The target offers a nanobody two very different surfaces side by side. One is a greasy hollow lined by aliphatic and aromatic side chains from helices and strands, which rewards a large hydrophobic group that can fill it. The other is a rim rich in aspartate and glutamate, where water competes for every charge and a binder has to offer hydrogen bonds or positive charge. A good binder has to satisfy both at once, mostly with its three loops.

The target is a DUF3806 domain-containing protein from Pseudoduganella. Everything here is computed, not measured: the structures are predicted, and each verdict on binding is derived from how the predicted interface scores. Residues are numbered sequentially along each chain, so the nanobody numbers follow no antibody scheme.

Target sequence: MPDFRELPADLVQDVAEYSRLGADFLQLDLDERPKAIIEAITAFIRKLKEEGGTLEEEQIIGIGALIGQQYVRRFGWHWAMVNFDEDGDDDNYFACVLPADNSLSNNPIHWVRETLKNPHSTNILLNFNMVESGVRPTVPNQAMGFY

Starting nanobody: QVQLQESGGGLVQAGGSLRLSCAASGGTLRPYAMAWFRQAPGKAREFAAGINLRTGRTDYEDSVKGRFTISRDNAKNTMYLQMNSLKPEDTAVYYCAATLWLTSYSIRSEGNYYYWGKGTQVTVSS

Folding the sequences together gives this model.
């Protein structure tokens, strides 16, 4: 059973700053509809991969924070620290966005980092659309990831 | 691109002291946490000391507690390691590491750190 802790207060402030950095990097308006931002990010990453491009760590963090904020804006999700291991001896928590009942989890910075390594990439827009559709059964506090 | 520059290594007699410095530069975002890892000859690299640059919270490997003190100067994005009562067992290459984002609460995990310096040699003679 996953364990949940609040995002540290200093990271809450950082998420907004990093999201703005991601939007600035992609030349996106933060006031655009959340889905439009996700569409733009998806198109950017696909083109980047087609051209054999790479991202710096600051760009990965910025784009990931920007993605996570669209789940907050569109679905009312929240940031939290999630430990997926049940062992009592770990501090292996990840910053994720989750719905109020913690039934799902997305680690958007991890998504950006991993999609650049994998030619069979995860479609970020498909994930966003699946959450929007609401058809998937959920179990509270399961923190089910579908990266 | 964040770049890390270590300084302050060298040769010292057992019981002596050294102060290591690590400056982070070249990035847009300030580092969230920094740490010192060390690698003795023929051994795996291990955590020595770390600091959360936002809160000042520190952590130390048991073998260095009470002898090493990590500190920060956030205006310079610089971390320091004061090493006192040095022992021959402290002989190692000391690496500065930094991260811009907290992957885990524990600053001990090598996997948290995406930026690494080239290392500075510390040699403690008997």
């Amino acid at each position: 059973m996953p364990d949940f802790r609040e995002l540290p207060a200093d990271l809450v402030q950082d998420v907004a700053e990093y999201s703005r950095l991601g939007a600035d990097f992609l030349q996106l308006d933060l006031d655009e509809r959340p889905k439009a931002i996700i569409e733009a990010i998806t198109a950017f990453i696909r083109k980047l991969k087609e051209e054999g491009g790479t991202l710096e760590e600051e760009q990965i963090i910025g784009i990931g924070a920007l993605i996570g904020q669209q789940y907050v804006r569109r679905f009312g999700w929240h940031w939290a620290m999630v430990n997926f291991d049940e062992d009592g001896d770990d501090d292996n928590y990840f910053a994720c966005v989750l719905p109020a009942d913690n039934s799902l989890s997305n680690n958007p910075i991890h998504w950006v980092r991993e999609t650049l390594k994998n030619p069979h990439s995860t479609n970020i827009l498909l994930n966003f659309n699946m959450v929007e559709s609401g058809v998937r059964p959920t179990v509270p506090n399961q923190a089910m990831g579908f990266y | 691109q964040v770049q890390l520059q270590e300084s302050g290594g060298g040769l010292v007699q057992a019981g002596g002291s050294l102060r290591l410095s690590c400056a982070a530069s070249g990035g847009t975002l300030r580092p969230y946490a920094m740490a010192w890892f060390r690698q003795a000859p023929g051994k795996a690299r291990e955590f020595a000391a770390g600091i959360n640059l936002r809160t000042g919270r520190t952590d130390y490997e048991d073998s260095v507690k009470g002898r090493f003190t990590i500190s920060r100067d956030n205006a310079k994005n610089t971390m320091y390691l004061q090493m006192n009562s040095l022992k021959p067992e402290d002989t190692a290459v000391y690496y500065c590491a930094a991260t811009l984002w907290l992957t885990s609460y524990s600053i001990r995990s090598e996997g948290n750190y995406y930026y690494w310096g080239k290392g500075t040699q510390v040699t403690v003679s008997s």

In the starting model, W101 in the nanobody's CDR3 fills the greasy hollow, touching L11, V15, Y18, I61, W79, A95 and I109 of the target. On the acidic rim, R54 in CDR2 forms a salt bridge with the target's D14. CDR1 lies near E58 through T28 and L29, while Y105, further along CDR3, rests on M81, D91 and Y93.

The first mutant carries Y115K, near the end of CDR3. In the starting design, Y115 packs against the target's E57. Predicted binding is essentially unchanged, so the substitution is not carried forward. K115 makes no steady contact with the target, and R54 loses a hydrogen bond to Y18. The tyrosine's contact with E57 is probably peripheral, since losing it costs so little.

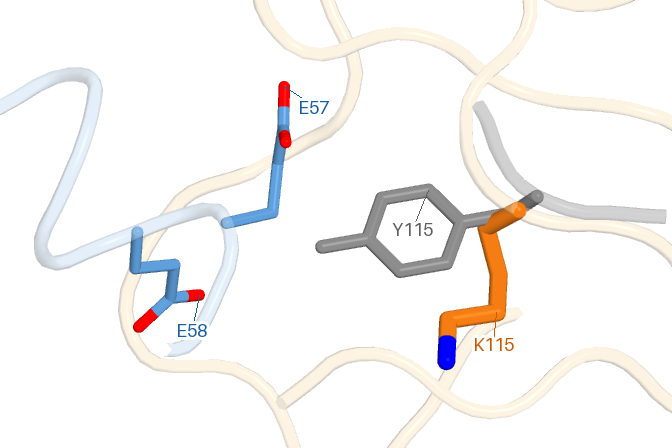
Close-up of Y115K with target residues E57 and E58, the old side chain in gray, the new one in orange and the target in blue. These views use one predicted model apiece and draw its polar contacts as dashes; the text counts only contacts that most of the models share.

Next comes T103R, in the middle of CDR3, where T103 only grazes Y93 and F94 of the target. Predicted affinity rises, and this mutant becomes the best design so far. R103 itself makes only marginal contact, with N92 and Y93. Elsewhere, the binder's N52 gains a hydrogen bond to D10 and T55 packs against the same aspartate, while Y114 lets go of R113. A positive charge may suit the neighborhood of the acidic loop that runs up to D91, but the direct contacts are too thin to settle it.

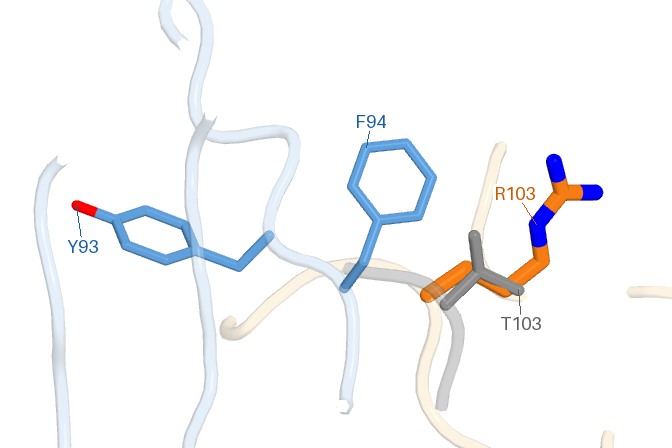
Close-up of T103R with target residues Y93 and F94.

Two substitutions now arrive together: N52R in CDR2 and Y105L in CDR3. N52 hydrogen-bonds to the target's D10, and Y105 packs on R5, P8, M81 and Y93. Predicted binding is greatly improved, and the double mutant is carried forward. R52 only brushes P8 and D10, while L105 keeps R5, M81 and Y93 but gives up P8. The binder's R30 now forms salt bridges with D14 and E17, and R54 adds contact with Q13. Extra positive charge facing an acidic rim is a plausible part of the gain, but the pair was not separated, so neither substitution can claim the credit.

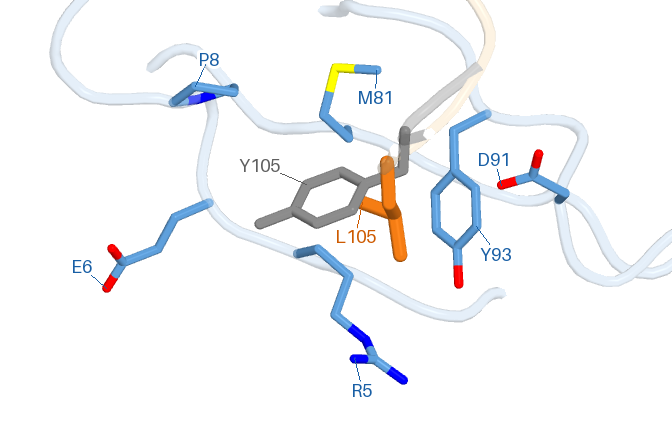
Close-up of Y105L with target residues R5, E6, P8, M81, D91 and Y93.

R54A tests the CDR2 arginine, which in the best design so far packs on D10 and Q13 and forms salt bridges with D14 and E17. Predicted affinity falls sharply, and the mutant is dropped. A54 merely grazes D10, and R30 also loses its salt bridge with E17. The likely reason is simple: alanine has neither the charge nor the reach to answer the target's acids.

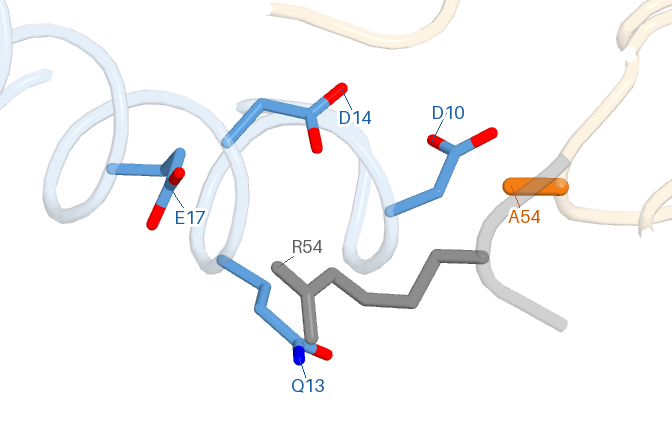
Close-up of R54A with target residues D10, Q13, D14 and E17.

W101F swaps one aromatic for a smaller one in the hollow, where W101 touches L11, V15, Y18, I61, W79, A95 and I109. The predicted loss of binding is large, and W101 stays. F101 still reaches L11, Y18, I61, A95 and I109 but no longer contacts V15 or W79, and both of R30's salt bridges disappear. Phenylalanine is probably too small to fill the space that tryptophan occupies.

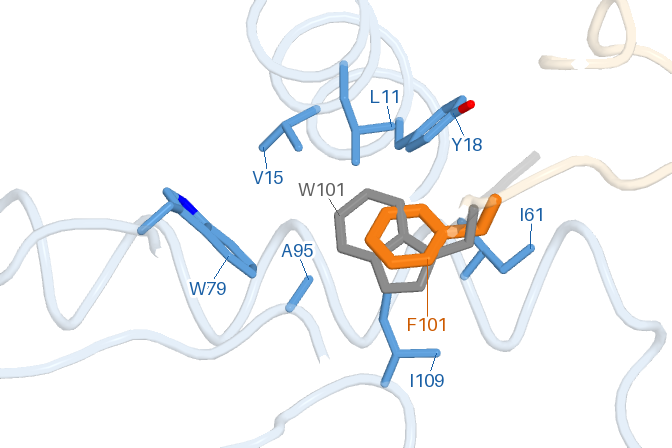
Close-up of W101F with target residues L11, V15, Y18, I61, W79, A95 and I109.

A double mutant then combines T28V in CDR1 with W101E in CDR3. T28 packs on L21 and hydrogen-bonds to E58 through both its backbone and its side chain; W101 holds the hollow as before. Predicted binding is far weaker, and neither substitution is kept. The model no longer places either new residue reliably against the target. A negative charge is an unlikely tenant for a greasy hollow beside an acidic rim, though the share owed to T28V remains unknown.

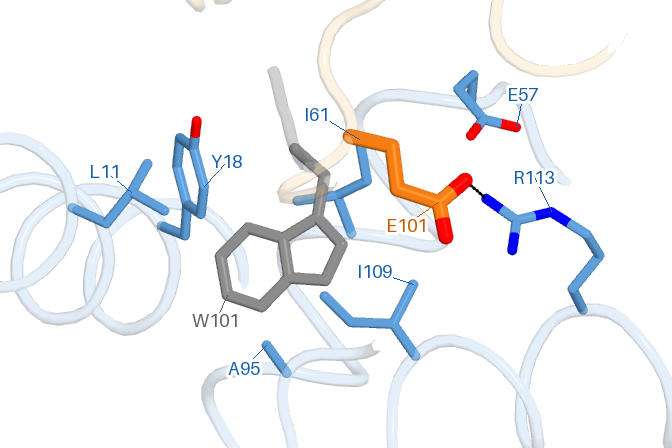
Close-up of W101E with target residues L11, Y18, E57, I61, A95, I109 and R113.

W101V puts a small aliphatic side chain in the same hollow, in place of the tryptophan and its seven contacts. Predicted affinity drops steeply, and the best design so far stands. V101 touches only L11 and Y18, and R30 again loses its salt bridges with D14 and E17. Valine is hydrophobic enough for the site, so its small size is the likelier fault.

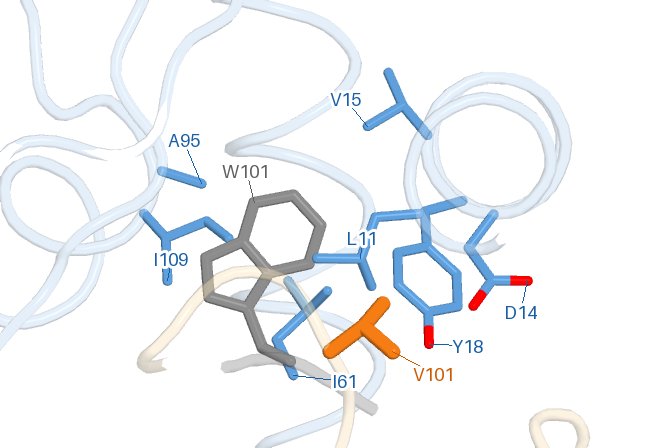
Close-up of W101V with target residues L11, D14, V15, Y18, I61, A95 and I109.

L100A and L105A together trim two CDR3 leucines. L100 packs on Y18, E58 and I61 and makes a backbone hydrogen bond to Y18; L105 packs on R5, M81 and Y93. The double mutant is predicted to bind much more poorly and goes no further. Neither alanine is placed with any confidence at the interface. The loss of hydrophobic bulk at two points probably matters, but the pair does not reveal which leucine matters more.

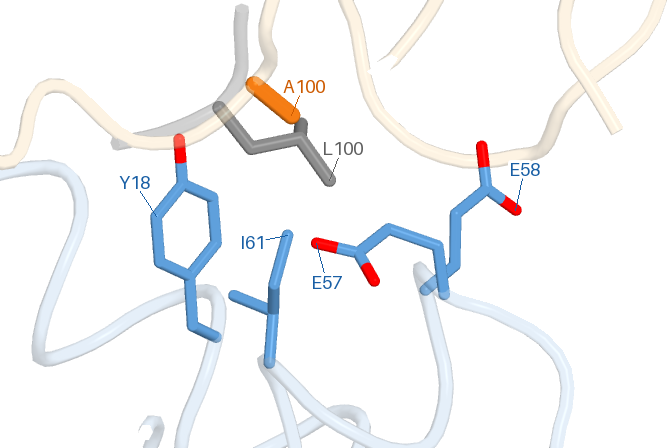
Close-up of L100A with target residues Y18, E57, E58 and I61.

L29Y enlarges a CDR1 side chain. L29 packs on Y18, L21 and E58 and makes a backbone hydrogen bond to E58. Predicted binding is strongly reduced, and L29 is retained. Y29 still packs on Y18 and L21, but its contacts with E58 are gone, as are R30's two salt bridges. A bulkier, more polar side chain may fit poorly in a place that suits leucine.

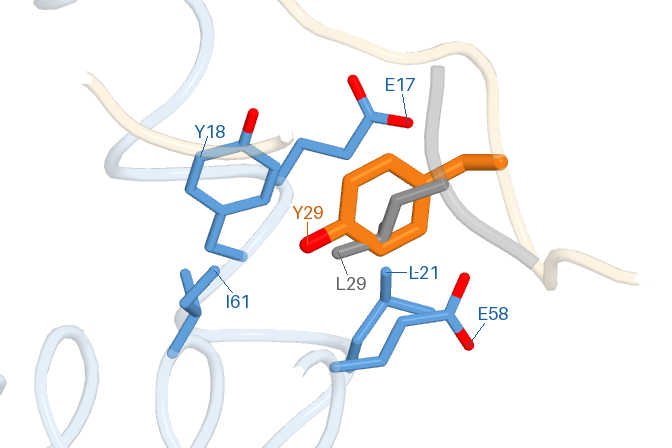
Close-up of L29Y with target residues E17, Y18, L21, E58 and I61.

R103P revisits the CDR3 arginine gained earlier. In the best design so far, R103 pairs backbone to backbone with Y93 by hydrogen bonding, although its charge sits near the target's R113. The mutant falls far behind in predicted affinity and is set aside. P103 only skims Y93, F94 and A95, and the backbone pairing is lost. Proline lacks a backbone N–H, which probably makes it a poor choice where the chain itself does the bonding.

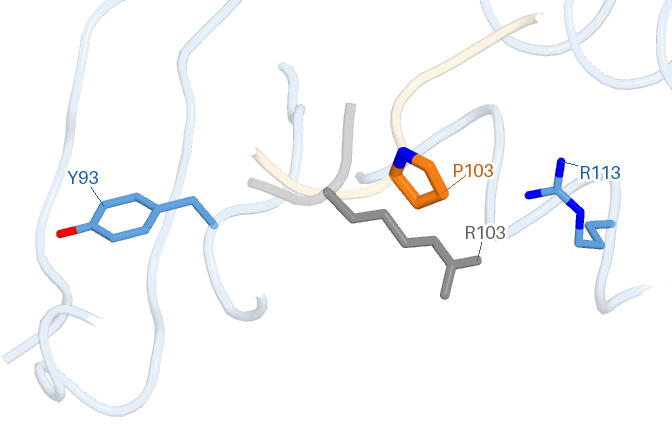
Close-up of R103P with target residues Y93 and R113.

L105F places an aromatic ring where L105 packs on R5, M81 and Y93. The predicted effect is a large loss, so leucine remains. F105 touches the same three residues, which means that its direct contacts do not explain the result. What changes is elsewhere: R30 loses both salt bridges, and L100 loses its packing on Y18. The larger ring may disturb the rest of the loop, but that is only a guess.

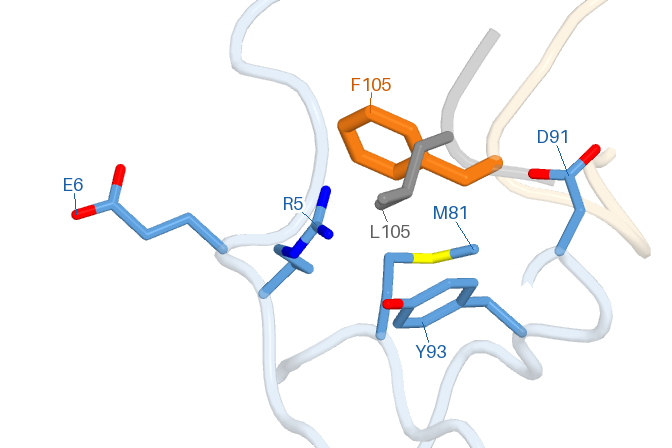
Close-up of L105F with target residues R5, E6, M81, D91 and Y93.

Y114R changes a late CDR3 residue that packs on the target's E57. Predicted affinity falls by a wide margin, and Y114 is kept. R114 does gain a salt bridge with E57, but it also packs against R113. Placing two positive charges close together is a likely cost, and R30's salt bridges with D14 and E17 vanish as well.

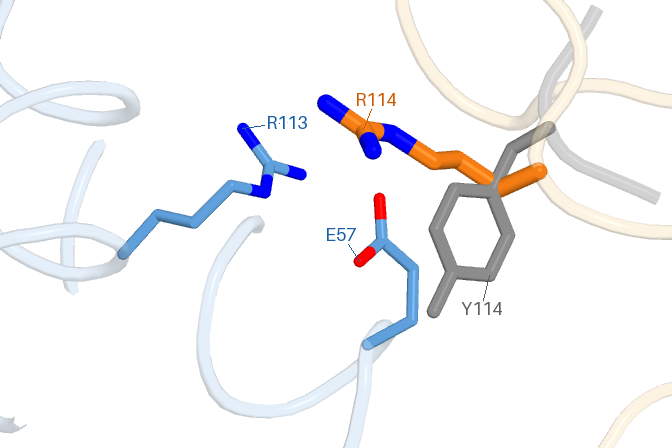
Close-up of Y114R with target residues E57 and R113.

S106T adds a single methyl group in CDR3, at a position where S106 has no steady contact with the target. Predicted binding is improved, and this mutant becomes the best design so far. T106 makes no steady contact either, and R30 even loses its salt bridge with E17. The contacts offer no explanation for the gain.

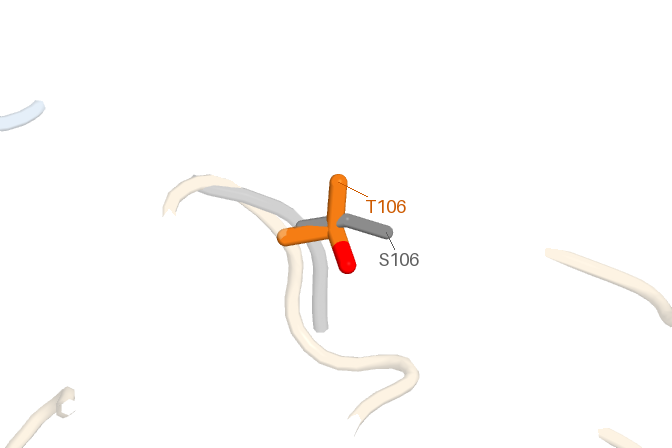
Close-up of S106T, where no target residue is close enough to be drawn.

R54N returns to CDR2, where R54 packs on D10 and Q13 and forms salt bridges with D14 and E17. Predicted affinity falls plainly, and the arginine stays. N54 is far from idle: its side chain hydrogen-bonds to the backbone of D10 and to Q13 and D14. Even so, a neutral side chain cannot form salt bridges, and that is probably what is missed.

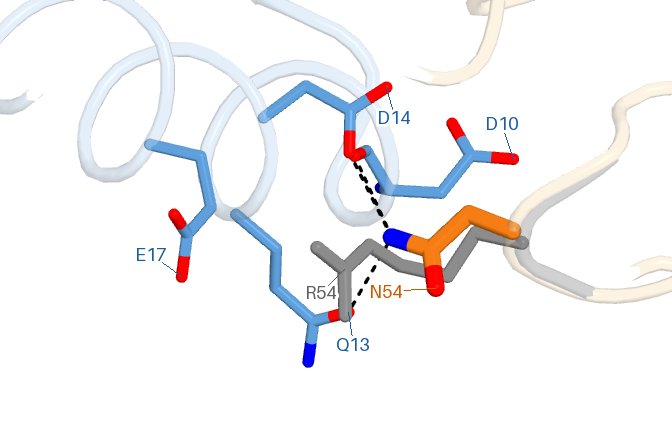
Close-up of R54N with target residues D10, Q13, D14 and E17.

N112H alters a CDR3 residue, N112, that makes no steady contact with the target. Predicted binding is greatly reduced, and the substitution is rejected. H112 just grazes D91, while R103 loses its backbone pairing with Y93 and L100 its packing on Y18. The harm may come through a shift in the loop, though the contacts do not show why histidine would cause one.

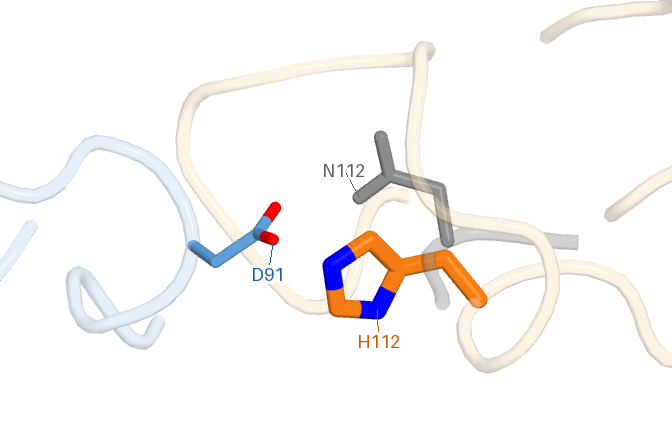
Close-up of N112H with target residue D91.

The best design overall is therefore the S106T mutant, which differs from the start by N52R, T103R, Y105L and S106T and is predicted to bind far better.

Final nanobody: QVQLQESGGGLVQAGGSLRLSCAASGGTLRPYAMAWFRQAPGKAREFAAGIRLRTGRTDYEDSVKGRFTISRDNAKNTMYLQMNSLKPEDTAVYYCAATLWLRSLTIRSEGNYYYWGKGTQVTVSS

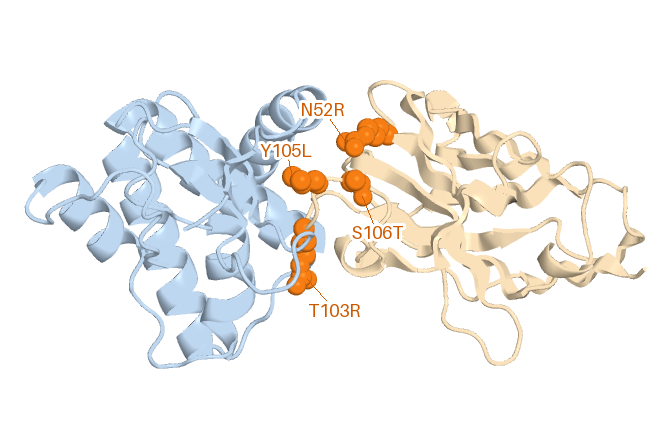
The whole final complex, with the target in pale blue, the binder in pale orange and the side chains that differ from the start as orange spheres.

What the predictions favor for this target begins with W101 in the hollow formed by L11, V15, Y18, I61, W79, A95 and I109. That position wants a large aromatic, specifically tryptophan: phenylalanine and valine each fail alone, and glutamate fails alongside T28V. Next is R54, facing D10, Q13, D14 and E17. It wants a long, positively charged side chain, since alanine loses badly and asparagine, despite its hydrogen bonds, still loses.

Around these two anchors, leucine is favored over tyrosine at 29 and over phenylalanine at 105. L100 probably also needs its bulk, but it was trimmed only together with L105. At 103, arginine is favored over threonine, while proline is best avoided. Y114 should not become an arginine so close to the target's R113, whereas Y115 looked replaceable, at least in the starting design. N52R belongs to a successful pair, and its own contribution is unproven.

Two cautions remain. R30's salt bridges vanish in many of the weaker mutants, yet S106T improves the prediction while losing one of them, so they are not a dependable guide. And residues that never touch the target, such as 106 and 112, can still shift the prediction either way, so CDR3 is best treated as one connected loop.